# Mutating a minibinder against a UPF0158 family protein

The surface this binder covers is mostly helical, with exposed methionines and aromatic rings set among charged side chains. It belongs to a UPF0158 family protein from Flavisolibacter nicotianae, and the 63-residue binder meets it with two helices joined by a loop.

Target sequence: MTQIPQETVQEIADHLGMGFRVFLHRETWELVTYPNEDKSASFEPSMWKKEIKAVRKERDKYHEIEGMEPHDSFRIMEDFIATVNDLPLKDRLLRAIEQKKFFAHFKGHIDHSSVYRERWFQFRDQKMMVWVQEQLGRLA

Starting binder: VTEEELDDAYEAFKSAMKELKRFFEVADDEDENDEEYERKAIQFMYLRRQYKQARKEYKERNQ

All structures and outcomes here are computed, with each mutation's effect inferred from a model of the complex and never measured. Mutations are always in the binder, and each variant is compared with its parent, the best design so far.

## A27F, M45Y and R48Y

Is there any binding benefit from A27F, M45Y and R48Y?

None: the set is a large predicted liability. In the binder's second helix, R48 pairs with target E51 and hydrogen-bonds to target H15 and T33. Y48 gives up that charge pair and turns to target E11 and H15, while Y45 picks up a hydrogen bond to E51. In the loop, F27 trades target F103 for K39. The lost arginine may matter, but no mutation is tested alone.

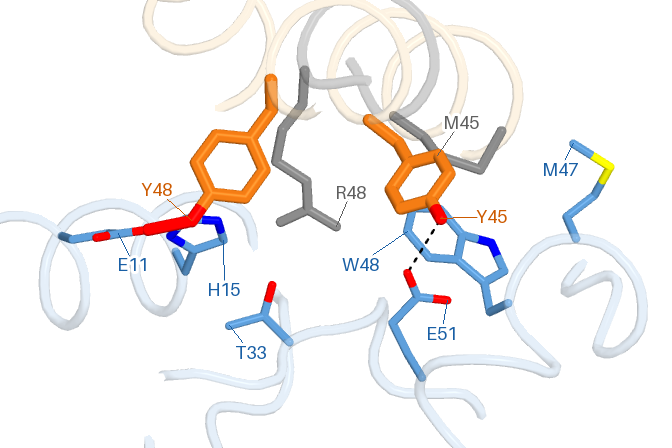
R48Y and M45Y near target E11, H15, W48 and E51, with old side chains gray, new ones orange and target residues blue. Here and below, any dashes link polar atoms that lie close in one sampled model; the description keeps to bonds found in a majority of the models.

## Y37T

Does Y37T leave binding unchanged?

No, predicted binding falls steeply, and the model cannot place the binder reliably. From the second helix, Y37 hydrogen-bonds to the backbone of target M18. Threonine also has a hydroxyl, but is probably too short to span that gap.

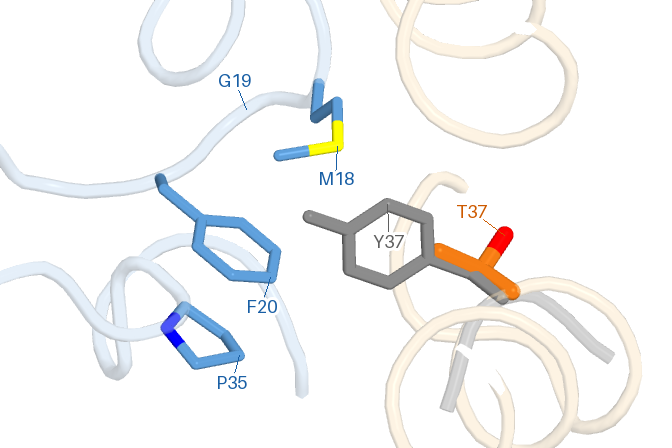
Y37T, laid onto the parent's pose, near target M18, G19 and F20.

## V26A, E35S and Y37W

Do V26A, E35S and Y37W improve binding?

No, they make predicted binding much worse. W37 keeps the bond to the target's M18 backbone and adds packing on G19, F20, P35 and S40, and binder S35 gains a backbone hydrogen bond with target S42. In the first helix, A26 loses valine's contact with target E69 and P70. The added contacts bring no overall gain, and the blame cannot be divided.

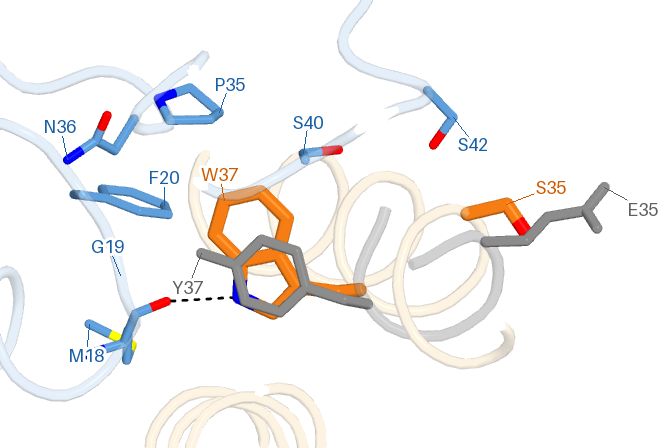
Y37W and E35S near target M18, F20, P35 and S42.

## F44W, R48S and R49S

Is binding preserved, improved or reduced following F44W, R48S and R49S?

It is greatly reduced in the prediction, with no dependable docking. The serines remove both of the second helix's salt bridges to target E51. Tryptophan adds bulk where F44 already lies against target H15, M18 and F20. Either lost charge or crowding could be responsible.

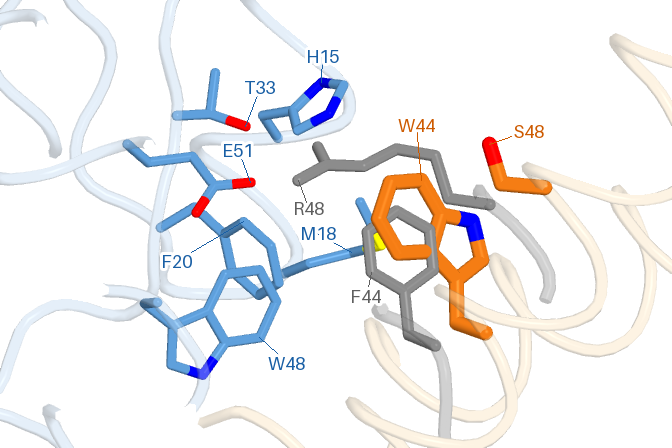
F44W and R48S near target H15, M18, F20 and E51.

## K21D, E35H and F44Y

Suppose K21D, E35H and F44Y go in together: what happens to binding?

Predicted binding decreases sharply, and the binder's placement becomes uncertain. K21, in the first helix, forms salt bridges with target D14 and D125, so aspartate would put a negative charge beside two others. That repulsion is plausible but unproven, since Y44 also enlarges a contacting ring and H35 replaces a residue that grazes target S42.

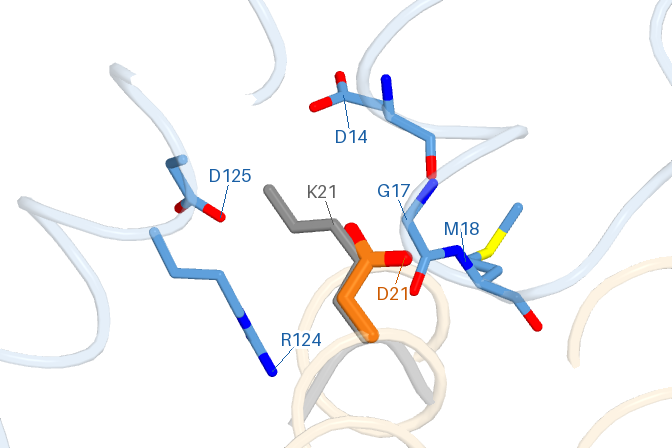
K21D, laid onto the parent's pose, near target D14, M18 and D125.

## F24L, D34Q and I42L

Is the variant with F24L, D34Q and I42L worse at binding than the parent?

Yes, it is predicted to be far worse. L24 keeps target M18 but loses G19, Q34 moves its hydrogen bond from the backbone of target A41 to K39, and L42 trades target M47 for W48. The whole binder shifts, and its K21 loses packing on target D14 and G17. Conservative mutations can apparently add up to a disruptive change.

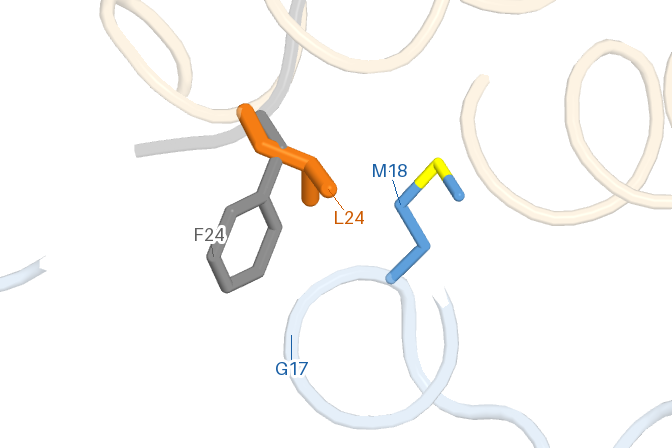
F24L near target G17 and M18, with the old binder laid onto the new pose.

## A41I

Does A41I bring any binding benefit?

No, it is a predicted liability. A41, in the second helix, sits against target F20. Isoleucine contacts target P35 and W48 instead, and binder L20 also loses touch with F20. A branched side chain seems too big to let the binder settle here.

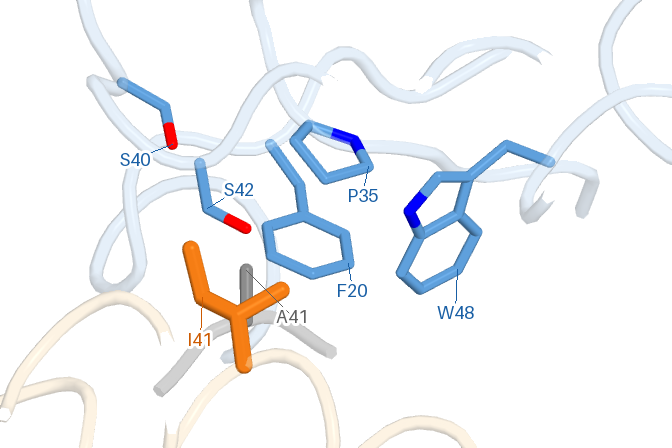
A41I near target F20, P35 and W48.

## R22W, F24V and V26I

Do R22W, F24V and V26I leave binding unchanged?

No, predicted binding goes down. Along the first helix, W22 spreads over target K107, D111, W120 and F121 but gives up arginine's salt bridge to E118. V24 retains only target M18, and I26 moves to target K107. The new packing may not repay those losses, though the individual effects are unknown.

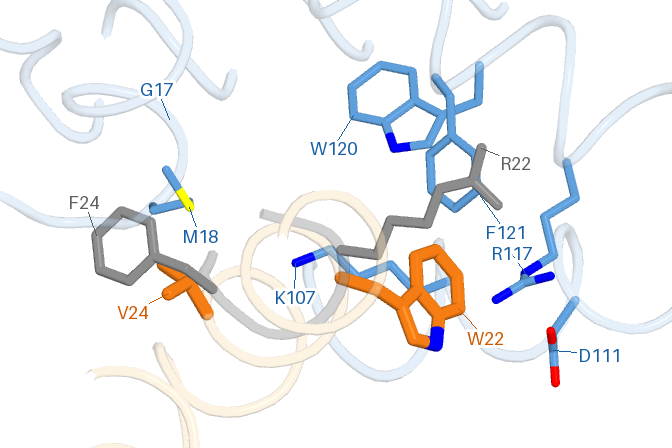
R22W and F24V near target M18, K107, W120 and F121.

## F13Y, E25L and V26M

Do F13Y, E25L and V26M improve binding?

Yes, predicted binding improves, and this variant becomes the parent. E25 has a salt bridge to target R124, whereas L25 lies against target W120, F121 and R124. M26 leaves target E69 and P70 for K107 and F121, adding a backbone hydrogen bond with K107. Y13 only brushes target E11. Covering the aromatic patch with nonpolar side chains is a likely explanation, but the three mutations share the credit.

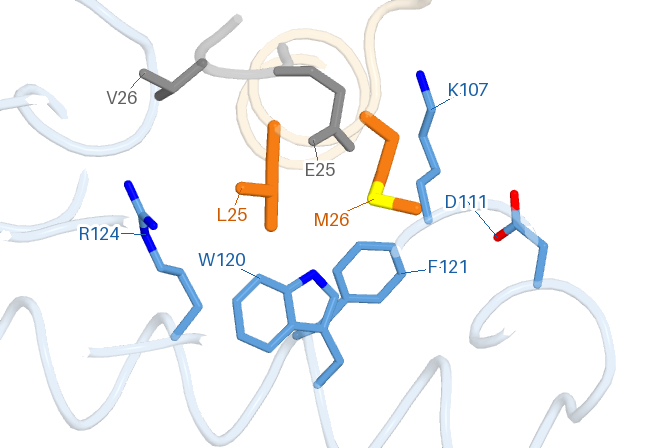
V26M and E25L near target K107, W120, F121 and R124, with the old binder laid onto the new pose.

## D28Y

Is binding preserved, improved or reduced following D28Y?

It is predicted to be preserved, so the parent stays. In the loop, D28 skims target K107, while tyrosine hydrogen-bonds to the backbone of target K39. Binder A27 loses its backbone bond with K107, so gain and loss may cancel.

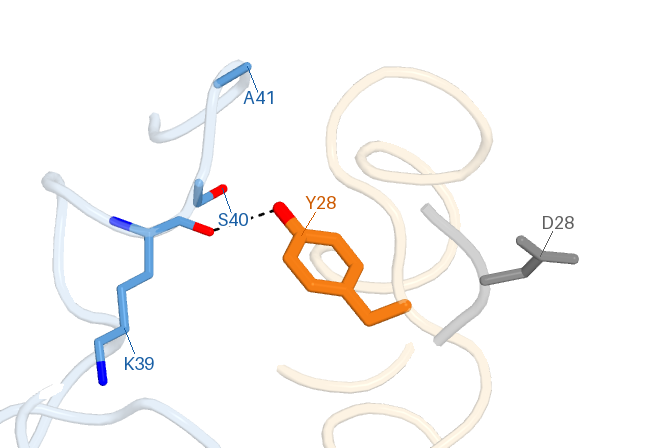
D28Y near target K39, S40 and A41, with the old binder laid onto the new pose.

## D29E

What happens to binding if D29E is introduced?

Predicted binding stays put. Neither acid makes a lasting target contact from this loop position, and the charge is the same. Binder A27 again loses its bond with target K107, suggesting that bond contributes little.

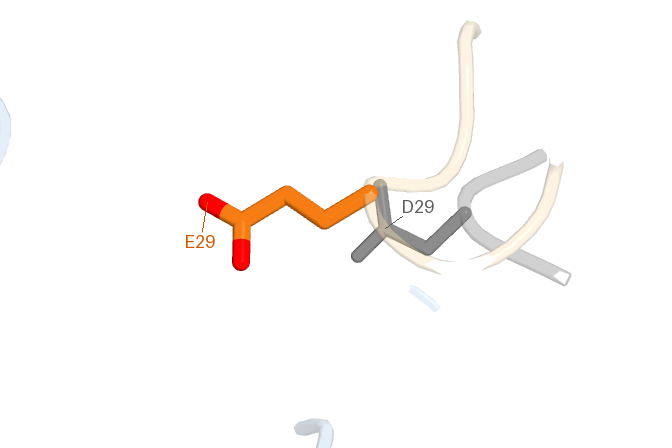
D29E, with no target residue close enough to be drawn.

## F24N

Is the F24N variant worse at binding than the parent?

No, the two are predicted to be comparable. F24 rests on target M18, G19 and K39. Asparagine still touches M18 and hydrogen-bonds to K39 and the G17 backbone. Polar contacts seem able to stand in for the ring, though the mutation is not kept.

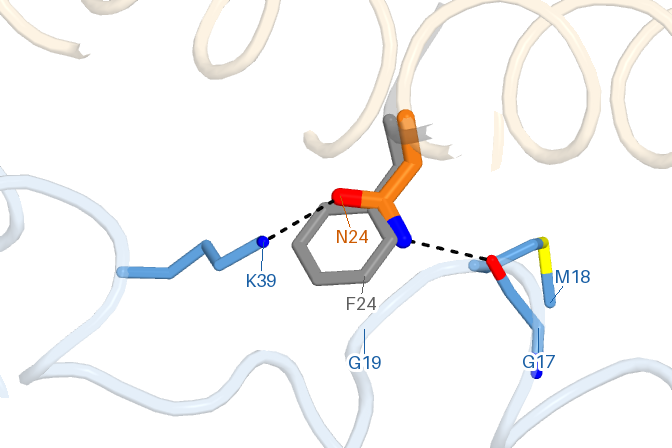
F24N near target G17, M18, G19 and K39.

## F44V

Is there any binding benefit from F44V?

Yes, there is a predicted benefit, and F44V is carried forward. Phenylalanine touches target H15, M18 and F20, while valine touches only M18. Meanwhile binder Y13 gains hydrogen bonds to target E11 and H15, and binder Y51 gains one to target E7. Removing bulk may let these neighbours seat better, which fits the poor showing of the variants with larger rings here.

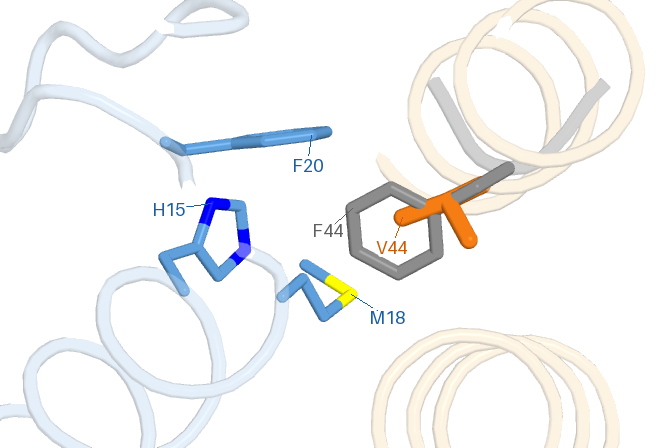
F44V near target H15, M18 and F20.

## F24H, A41S and M45Q

Do F24H, A41S and M45Q leave binding unchanged?

Yes, it is essentially unchanged in the model, and none is kept. H24 still covers target M18 and G19, and S41 is small enough to stay against target F20. Q45 loses methionine's contact with F20 but keeps target W48 and hydrogen-bonds to E51 and the M47 backbone.

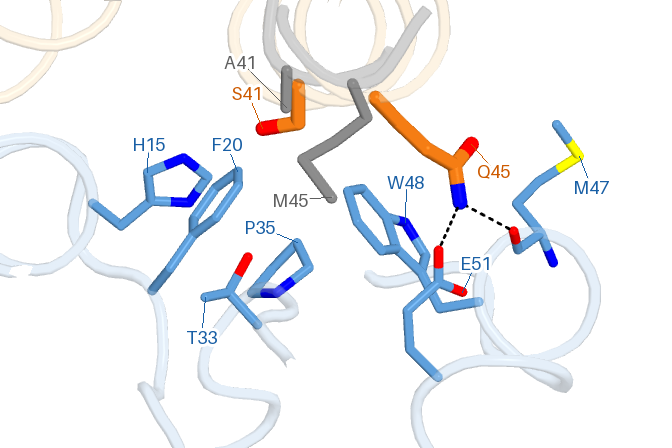
M45Q and A41S near target F20, M47, W48 and E51.

## M45Q

Does M45Q alone improve binding?

No, it is predicted to be roughly neutral. Glutamine makes the same exchange of packing for hydrogen bonds, and binder I42 again loses target W48. This site borders both aromatic and acidic target residues, which may be why either flexible side chain serves.

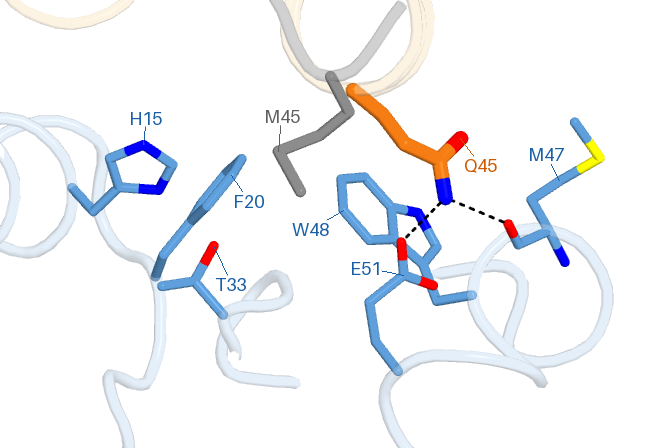
M45Q near target F20, M47, W48 and E51.

## K21Y

Is binding preserved, improved or reduced following K21Y?

Predicted binding is reduced. Tyrosine still lies against target G17 and M18 but cannot form lysine's salt bridges to D14 and D125. Binder K14 picks up target D14, apparently without making up the loss. Together with the K21D variant, this points to a need for positive charge at position 21.

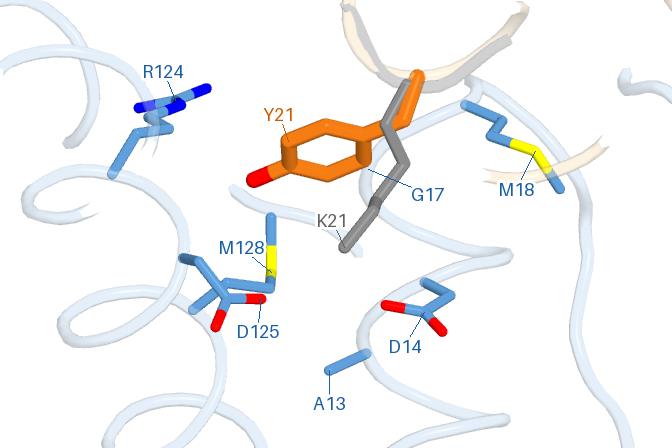
K21Y near target D14, G17, M18 and D125.

## Y10K

Suppose Y10K is introduced: what happens to binding?

It is expected to hold steady. Early in the first helix, Y10 only grazes target E7. Lysine could in principle pair with that acid, but it forms no persistent contact, and the parent is retained.

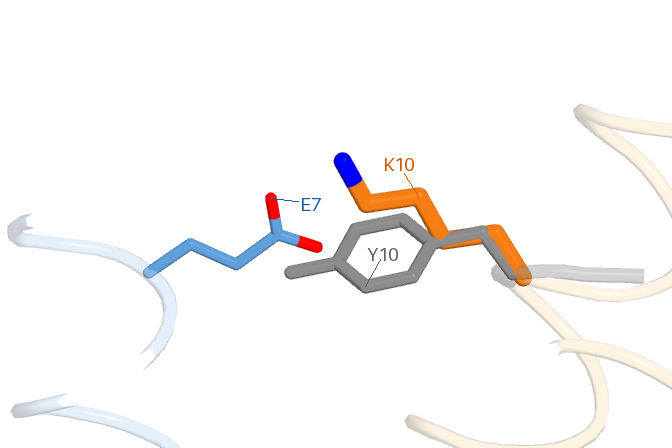
Y10K near target E7.

## M17V

Is the M17V variant worse at binding than the parent?

No, they are comparable in the prediction, and the parent stays. From the first helix, valine touches target D14 and M18 just as methionine does, so a shorter nonpolar side chain appears sufficient.

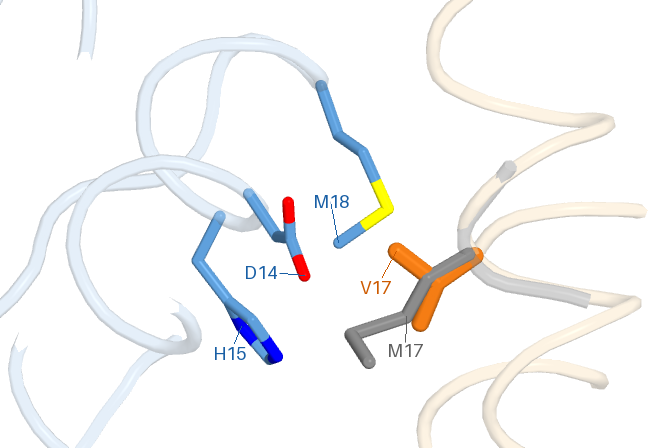
M17V near target D14, H15 and M18.

## Y10H, M17D and L25E

Is there any binding benefit from Y10H, M17D and L25E?

None: they are a severe predicted liability, leaving no trustworthy bound arrangement. D17 would put an acid beside target D14, and E25 removes the leucine covering target W120 and F121. H10 alters a marginal contact. The starting design docks with E25, which casts suspicion on D17 without isolating it.

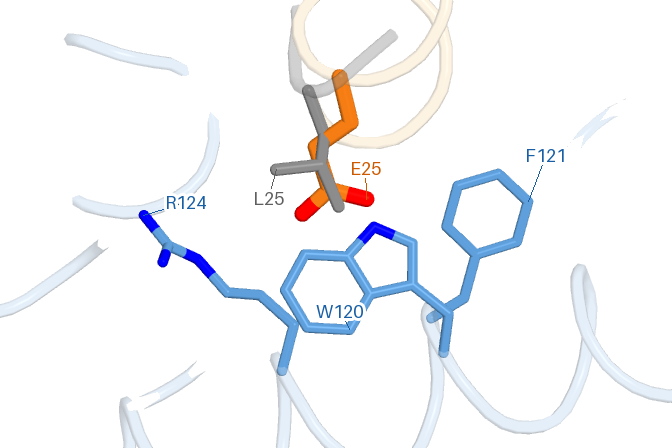
L25E, laid onto the parent's pose, near target W120, F121 and R124.

## What this target wants from a binder

The best design carries F13Y, E25L, V26M and F44V. It is predicted to bind far better than the start, with a confidently modelled interface.

Final binder: VTEEELDDAYEAYKSAMKELKRFFLMADDEDENDEEYERKAIQVMYLRRQYKQARKEYKERNQ

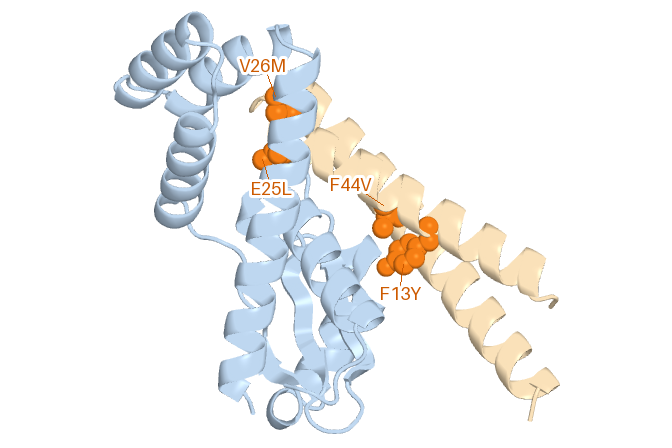
The whole final complex, with the target pale blue, the binder pale orange and the side chains that differ from the start as orange spheres.

The predictions favor close, uncrowded packing around target M18 and F20. On the binder, that means nonpolar residues at 17 and 20, tyrosine at 37 to reach the M18 backbone, a small residue at 41, and valine over an aromatic ring at 44. Binder L25 and M26 cover the target's W120 and F121 patch, although their benefit is seen only together with Y13.

Around this core, the modelled interface matches target acids with positive charges. Binder K21 pairs with D14 and D125, R22 with E118, R48 and K52 with E11, and R55 with E7. Of these, K21 has the most direct support. Binder Y13 and Y51 add hydrogen bonds to the same acidic stretch around target E7 and E11.

Binder positions 24 and 45 accept some polar replacements, and 10, 28 and 29 tolerate the changes tried. The predictions argue against shortening Y37, adding bulk at 41 or removing the charge at 21, and, less certainly, against larger rings at 44 or acids facing target D14.